A phenylalanine in a loop, flanked by a glycine and a proline, is the landmark of this site on a DUF4242 domain-containing protein from Pseudomonas. The binder is a nanobody, modelled against that loop and the nearby helices.

Target sequence: MKRYVIERHIPRAGQMNQAELAVAARHSHQVLKGLGGDIQWLHSYVTDDKLFCIYLAESPELIRRHAQISGFPADRITEVCNVLDAGHAAC

Starting nanobody: QVQLQESGGGLVEAGGSLRLSCLGSGLTSDINTMGWFRQAPGKEREFVASILSIGSITNYADSVKGRFTISRDNAKNTVYLQMSSLKPEDTAVYYCAGIYLNGEYVWGQGTQVTVSS

Folding the sequences together gives this model.
Amino acid sequence: MKRYVIERHIPRAGQMNQAELAVAARHSHQVLKGLGGDIQWLHSYVTDDKLFCIYLAESPELIRRHAQISGFPADRITEVCNVLDAGHAAC
Amino acid sequence: QVQLQESGGGLVEAGGSLRLSCLGSGLTSDINTMGWFRQAPGKEREFVASILSIGSITNYADSVKGRFTISRDNAKNTVYLQMSSLKPEDTAVYYCAGIYLNGEYVWGQGTQVTVSS
């Protein structure tokens, strides 16, 4: 599987409280159960008006299918080539 | 039983605006997503917009982004589609839909929107 960043424009996303985030997460998780093991949600960053969702998937088409069923926008899907972190600085 | 009833269709001039309504009854907890689809004569039904139950999470087809706005009133079980800057190519029968978590749909009867040039 490859890693993807999905950008989702969601106005006032940063104002969602913990209960609203839980509803959104459960909804996404239930849709993912129906799609099988070729797509996996790792985590999401919630900003003022945009989500950056980190997925593993066999193809971007599965990410688009998840978006279609769930109703979450998938405004941009970008394949991750590498992850650069502080551990790289120690090499 | 789940029933969806559209209203607000009609004839409008190009560049004009129209607001569609969808009243839902019998909605179940496995329908968290409501949406609008459209079908022009001789074409397949296509996605227009969708909205989740929390109301702030929406999705739009590229062809309508910036011109159409979906909203909902959960207390009234009603979903709205505000259409602006209408074009002749927006002419279609517009269907309200409920989307089950398994990807299946429940449909309304449809409402005709005709945009004259």

All structures here are models, and every verdict on binding is a prediction drawn from them, not a measurement. Residues are numbered sequentially along each chain, not by an antibody scheme.

Of the nanobody's three binding loops, CDR2 initially covers the target's Phe72 and its neighbours, CDR1 meets target His27, and CDR3 reaches target Gln30. Each step mutates the parent sequence, meaning the best nanobody so far.

## Step 1: positions 57 and 105

What happens on changing isoleucine 57 to valine in CDR2 and tyrosine 105 to leucine in CDR3?

Prediction: Computed binding goes down, and the parent sequence stays. Ile57 rests against target Ile10 and Phe72, while Tyr105 only grazes target Gln68. Valine may cover that hydrophobic patch less well, but the variant cannot be placed reliably enough to tell.

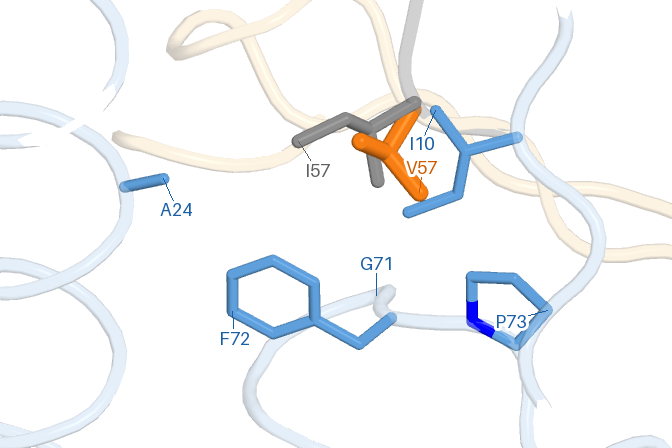
Isoleucine 57 to valine, overlaid on the parent's pose, with the old side chain gray, the new one orange, and target residues including Ile10 and Phe72 blue. The close-ups each come from a single predicted structure, whose polar contacts are dashed; the text goes by what most predictions agree on, which may be fewer bonds.

## Step 2: positions 52 and 100

How does the nanobody respond to leucine 52 to phenylalanine in CDR2 and tyrosine 100 to arginine in CDR3?

Prediction: Computed binding goes up, and both mutations are kept. Leu52 touched target His27, Gly71 and Phe72; Phe52 gives up Gly71 but adds the helix residues Val23 and Ala24. A broad ring bridging helix and loop plausibly explains the gain, even though binder Thr33 loses its hydrogen bond to His27. Residue 100 skims target Ile69 before and after, and its contribution is unknown.

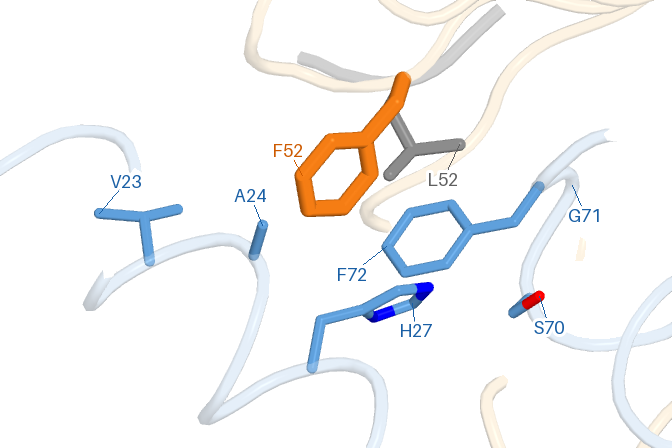
Leucine 52 to phenylalanine among target Val23, Ala24, His27 and Phe72.

## Step 3: positions 52 and 100

What about phenylalanine 52 to isoleucine together with arginine 100 to tryptophan?

Prediction: Computed binding goes down sharply, so neither is kept. The model finds no dependable arrangement. Isoleucine may be unable to span the target surface from Val23 to Phe72 as the ring does, and tryptophan adds bulk where arginine hardly met target Ile69.

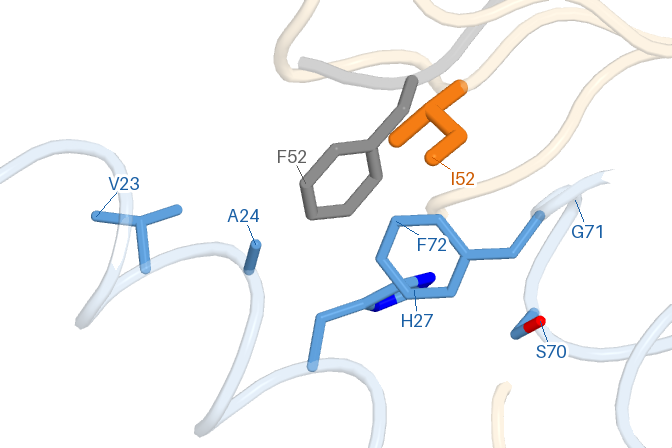
Phenylalanine 52 to isoleucine beside target Val23, His27 and Phe72.

## Step 4: positions 32 and 103

Where do asparagine 32 to tyrosine in CDR1 and glycine 103 to valine in CDR3 lead?

Prediction: They send computed binding far down, and the parent sequence stands. Asn32 lies against target His27 and hydrogen-bonds to it, while Gly103 brushes target Arg65 and Ile69. With the variant's placement uncertain, crowding and lost glycine flexibility are only possible causes.

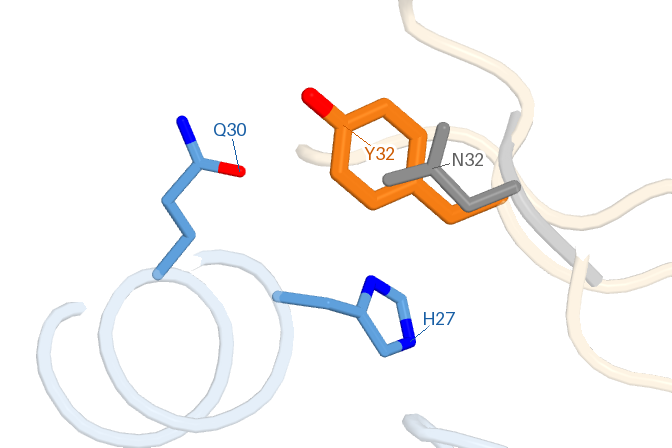
Asparagine 32 to tyrosine, overlaid on the parent's pose near target His27 and Gln30.

## Step 5: positions 52 and 54

Within CDR2, what follows from phenylalanine 52 to tryptophan and isoleucine 54 to threonine?

Prediction: Computed binding drops steeply, and the pair is discarded. No trustworthy pose emerges. Tryptophan may be too large for the space between target Val23, His27 and Phe72. Threonine, smaller and more polar, may also be a poor substitute where Ile54 leans on target Met16, Glu20 and Val23.

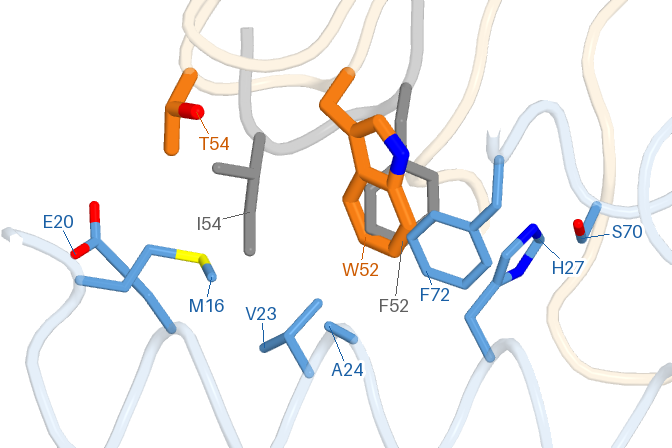
Phenylalanine 52 to tryptophan and isoleucine 54 to threonine, with target Met16, Val23, His27 and Phe72.

## Step 6: positions 32 and 101

Which way does the design move with asparagine 32 to valine in CDR1 and leucine 101 to tyrosine in CDR3?

Prediction: Computed binding goes down, leaving the parent sequence in place. Val32 touches target His27 and Gln30, but its side chain cannot keep asparagine's hydrogen bond. Tyr101 meets Gln30 as leucine did.

Elsewhere, binder Thr33 gains a hydrogen bond to the backbone of target Ile69, Phe52 trades target Val23 for Gly71, and Ile54 loses target Glu20. Reduced CDR2 contact with the helix may outweigh the additions.

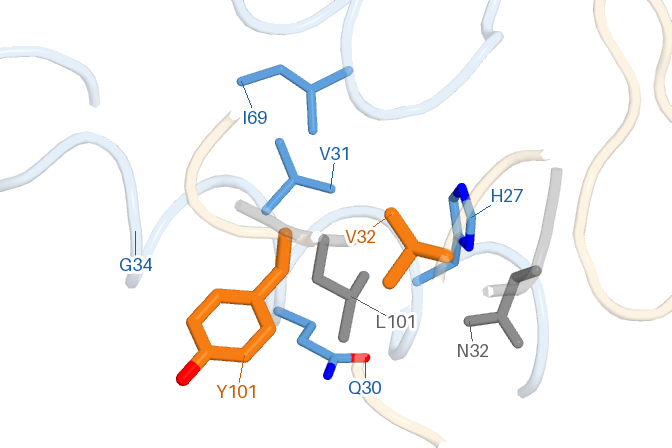
Leucine 101 to tyrosine and asparagine 32 to valine near target His27, Gln30 and Val31.

## Step 7: positions 55 and 59

What if CDR2 takes glycine 55 to leucine and asparagine 59 to glycine?

Prediction: Computed binding goes up, making this the parent sequence. Gly55 had no lasting partner, whereas Leu55 lies across target Glu20, Val23 and Ala24. This added helix coverage seems the likelier benefit, since Gly59 keeps only a trace of asparagine's contact with target Pro73.

The rest of the interface shifts too. Binder Thr33 gains packing against target Ser70 and a hydrogen bond to the Ile69 backbone, and framework Lys65 recovers the salt bridge to target Asp75 seen at the start. Meanwhile Asn32 loses its bond and packing with target His27, and Phe52 loses target Ala24.

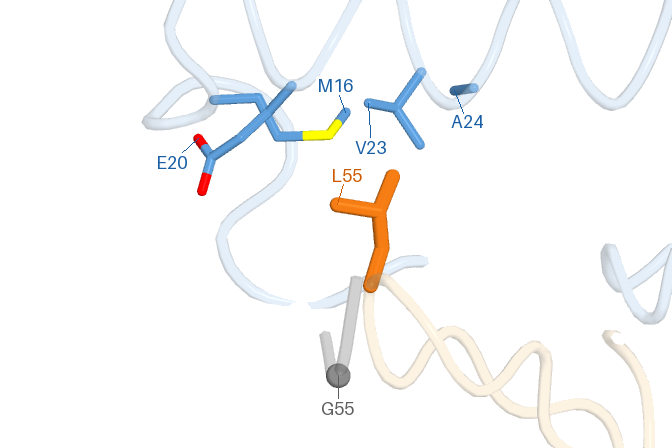
Glycine 55 to leucine beside target Met16, Glu20, Val23 and Ala24.

## Step 8: positions 33 and 58

How do threonine 33 to valine in CDR1 and threonine 58 to leucine in CDR2 fare?

Prediction: Computed binding goes far down, and both are set aside. Valine lacks the hydroxyl with which Thr33 can bond to the backbone of target Ile69 and Ser70. Thr58 only skirts target His9, Gly71 and Pro73, though leucine might not fit there. Without a reliable pose, this step cannot assign blame.

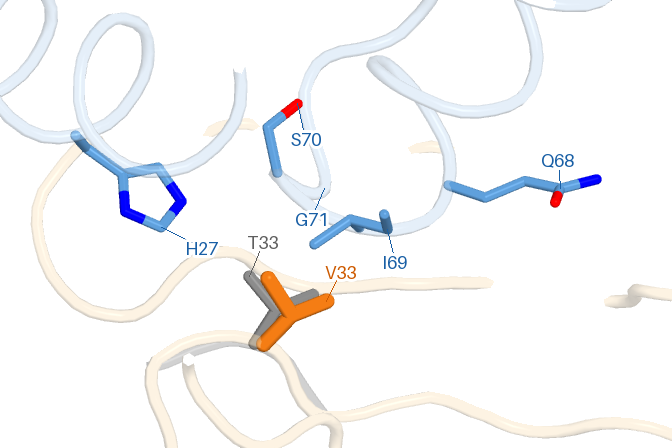
Threonine 33 to valine, overlaid on the parent's pose near target Ile69, Ser70 and Gly71.

## Step 9: positions 33 and 59

And if threonine 33 to valine comes with glycine 59 to asparagine?

Prediction: Computed binding goes up, and both mutations carry forward. Val33 loses the backbone hydrogen bonds but, being shaped like threonine, still sits against target Ser70 and Gly71. Asn59 restores packing with target Pro73, which may supply the gain. Those bonds are dispensable here, suggesting that the trouble in step 8 involved Leu58 or the absence of Asn59.

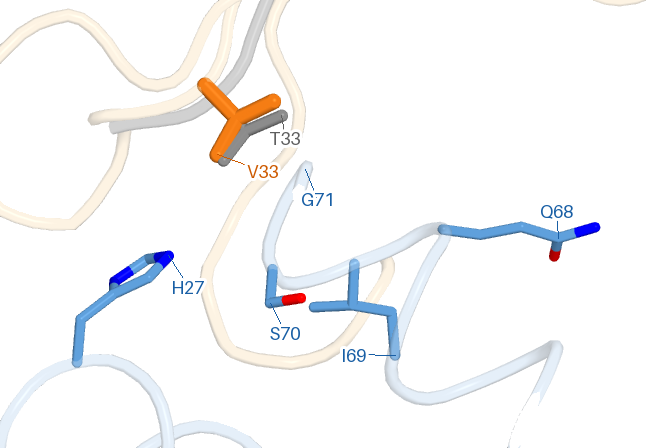
Threonine 33 to valine beside target Ile69, Ser70 and Gly71.

## Step 10: positions 52 and 102

What is the effect of phenylalanine 52 to tyrosine in CDR2 with asparagine 102 to phenylalanine in CDR3?

Prediction: A large fall in computed binding rules the pair out. The complex has no well-defined pose. Tyrosine's hydroxyl may lack room or a partner among target Val23, His27 and Phe72. Asn102 had no consistent target contact, but a ring there could disturb CDR3.

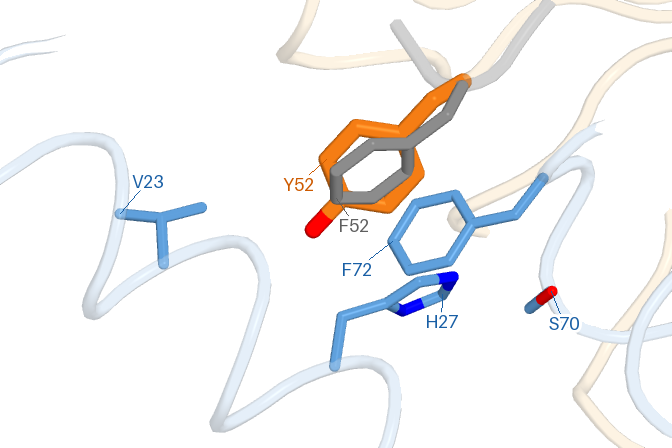
Phenylalanine 52 to tyrosine, overlaid on the parent's pose among target Val23, His27 and Phe72.

## Step 11: positions 55 and 57

What do leucine 55 to isoleucine and isoleucine 57 to valine do in CDR2?

Prediction: They take computed binding down a long way and are dropped. Ile55 keeps target Glu20 and Ala24 but misses Val23, while Val57 still meets target Ile10 and Phe72. Branching closer to the backbone may spoil the fit at 55, and valine may fill its patch less completely.

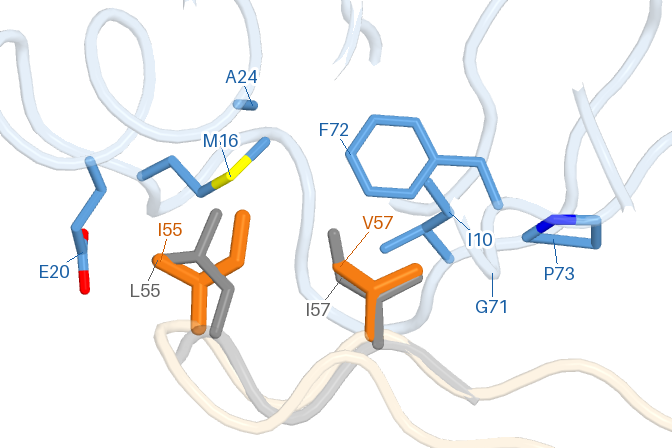
Leucine 55 to isoleucine and isoleucine 57 to valine, with target Ile10, Glu20, Ala24 and Phe72.

## Step 12: positions 55 and 58

How does leucine 55 to isoleucine behave alongside threonine 58 to alanine?

Prediction: Again computed binding goes down heavily, and the parent sequence remains. Ile55 now touches target Met16 in place of Glu20, Val23 and Ala24. Ala58 stays faintly in touch with target Gly71 but not Pro73. Isoleucine at 55 is the shared suspect in these two steps, although neither tests it alone.

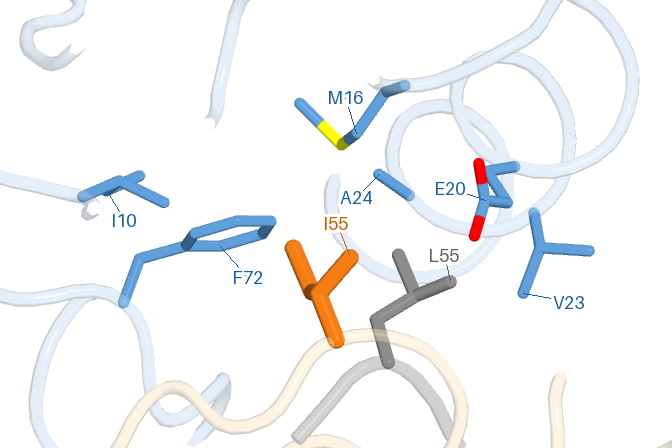
Leucine 55 to isoleucine near target Met16, Glu20, Val23 and Ala24.

## Step 13: positions 59 and 103

What comes of asparagine 59 to arginine in CDR2 and glycine 103 to tryptophan in CDR3?

Prediction: Computed binding plunges, so neither is adopted. Asn59 rested on target Pro73, and Gly103 lay just within reach of target Arg65 and Ile69. Both replacements are much larger and could crowd the interface, but there is no credible pose to confirm it.

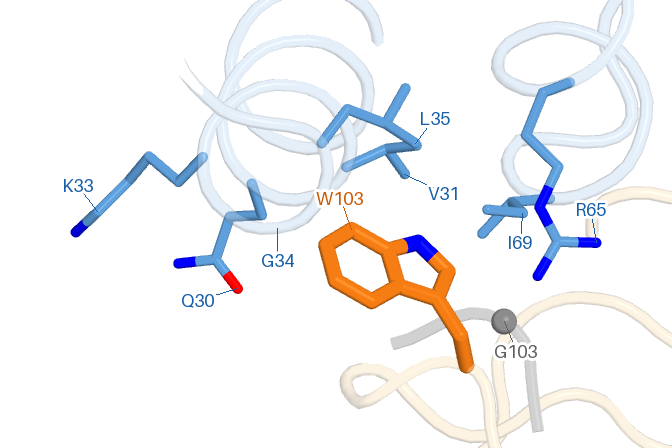
Glycine 103 to tryptophan, overlaid on the parent's pose near target Val31, Arg65 and Ile69.

## Step 14: positions 32 and 102

Where does the design land with asparagine 32 to leucine in CDR1 and asparagine 102 to aspartate in CDR3?

Prediction: Computed binding goes down markedly, and the parent sequence is retained. By now Asn32 scarcely reaches target His27, and Asn102 has no regular partner. The variant cannot be positioned with confidence, and these sparse contacts do not explain the loss.

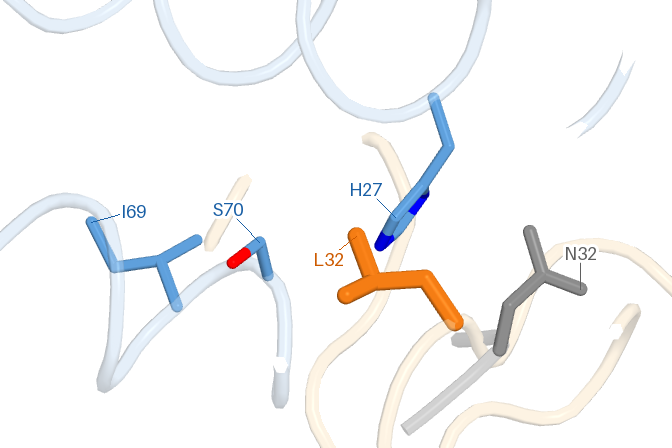
Asparagine 32 to leucine, overlaid on the parent's pose beside target His27, Ile69 and Ser70.

## Step 15: positions 50 and 55

How does CDR2 take serine 50 to threonine and leucine 55 to methionine?

Prediction: Computed binding goes down by a wide margin, and both are rejected. Residue 50 grazes target Gly71 either way. Met55 keeps target Glu20, Val23 and Ala24 and even adds Met16, so the contacts alone do not account for the result. Methionine's flexibility or threonine's extra methyl group might carry a cost.

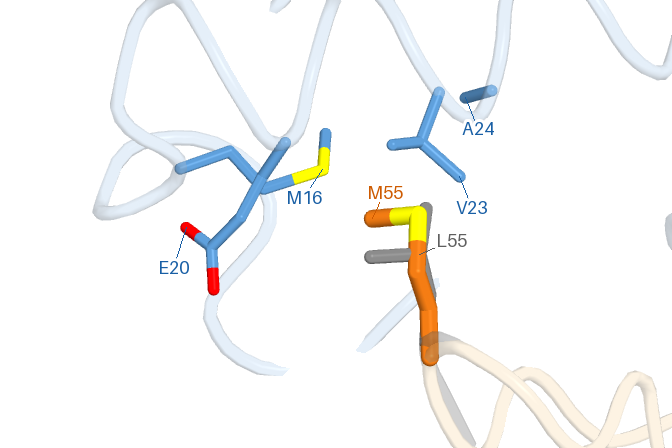
Leucine 55 to methionine beside target Met16, Glu20, Val23 and Ala24.

## Step 16: positions 55 and 59

What results from leucine 55 to tyrosine and asparagine 59 to phenylalanine, both in CDR2?

Prediction: Computed binding falls a long way, and the parent sequence holds. Rings may be too bulky where Leu55 met target Glu20, Val23 and Ala24, or where Asn59 met target Pro73. The model offers no firm placement to check this against.

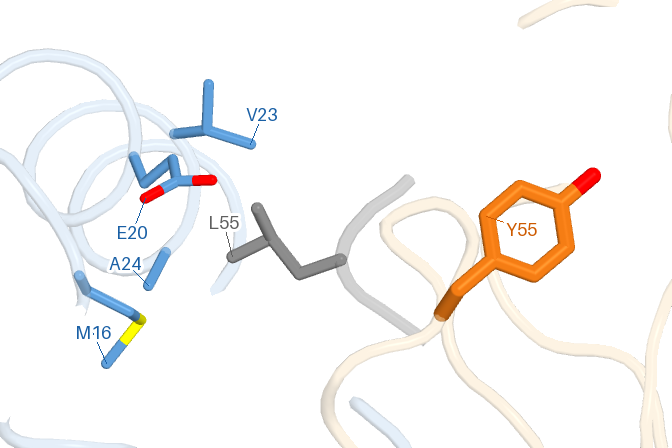
Leucine 55 to tyrosine, overlaid on the parent's pose near target Glu20, Val23 and Ala24.

## What the predictions favor

The best design comes from step 9, with a confidently modelled interface and computed binding far above the start. It carries threonine 33 to valine, leucine 52 to phenylalanine, glycine 55 to leucine and tyrosine 100 to arginine.

Final nanobody: QVQLQESGGGLVEAGGSLRLSCLGSGLTSDINVMGWFRQAPGKEREFVASIFSILSITNYADSVKGRFTISRDNAKNTVYLQMSSLKPEDTAVYYCAGIRLNGEYVWGQGTQVTVSS

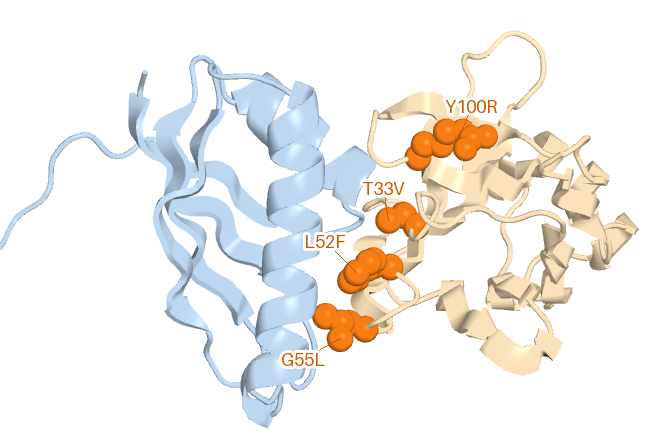
The final complex, with the target pale blue, the binder pale orange and side chains that differ from the start as orange spheres.

The predictions favor an interface carried by closely fitted hydrophobic side chains in CDR2. Phenylalanine at 52 joins target Val23, His27 and Phe72, while leucine at 55 covers target Glu20, Val23 and Ala24. Isoleucine at 54 meets target Val23, and isoleucine at 57 meets target Ile10 and Phe72.

Around this core, the favored binder sets a compact Val33 against target Ser70 and Gly71, Asn59 against target Pro73, and a positive Lys65 opposite target Asp75. Its aliphatic Ile99 and Leu101 cover target Ile69 and Gln30, respectively.

Because mutations came in pairs, the warnings are provisional. The predictions disfavor isoleucine, tryptophan or tyrosine at 52; isoleucine, methionine or tyrosine at 55; valine at 57; bulky residues at 59 or 103; and the tested replacements of Asn32, Thr58 and Asn102. On this target, side-chain shape appears to matter more than simply adding hydrophobic bulk.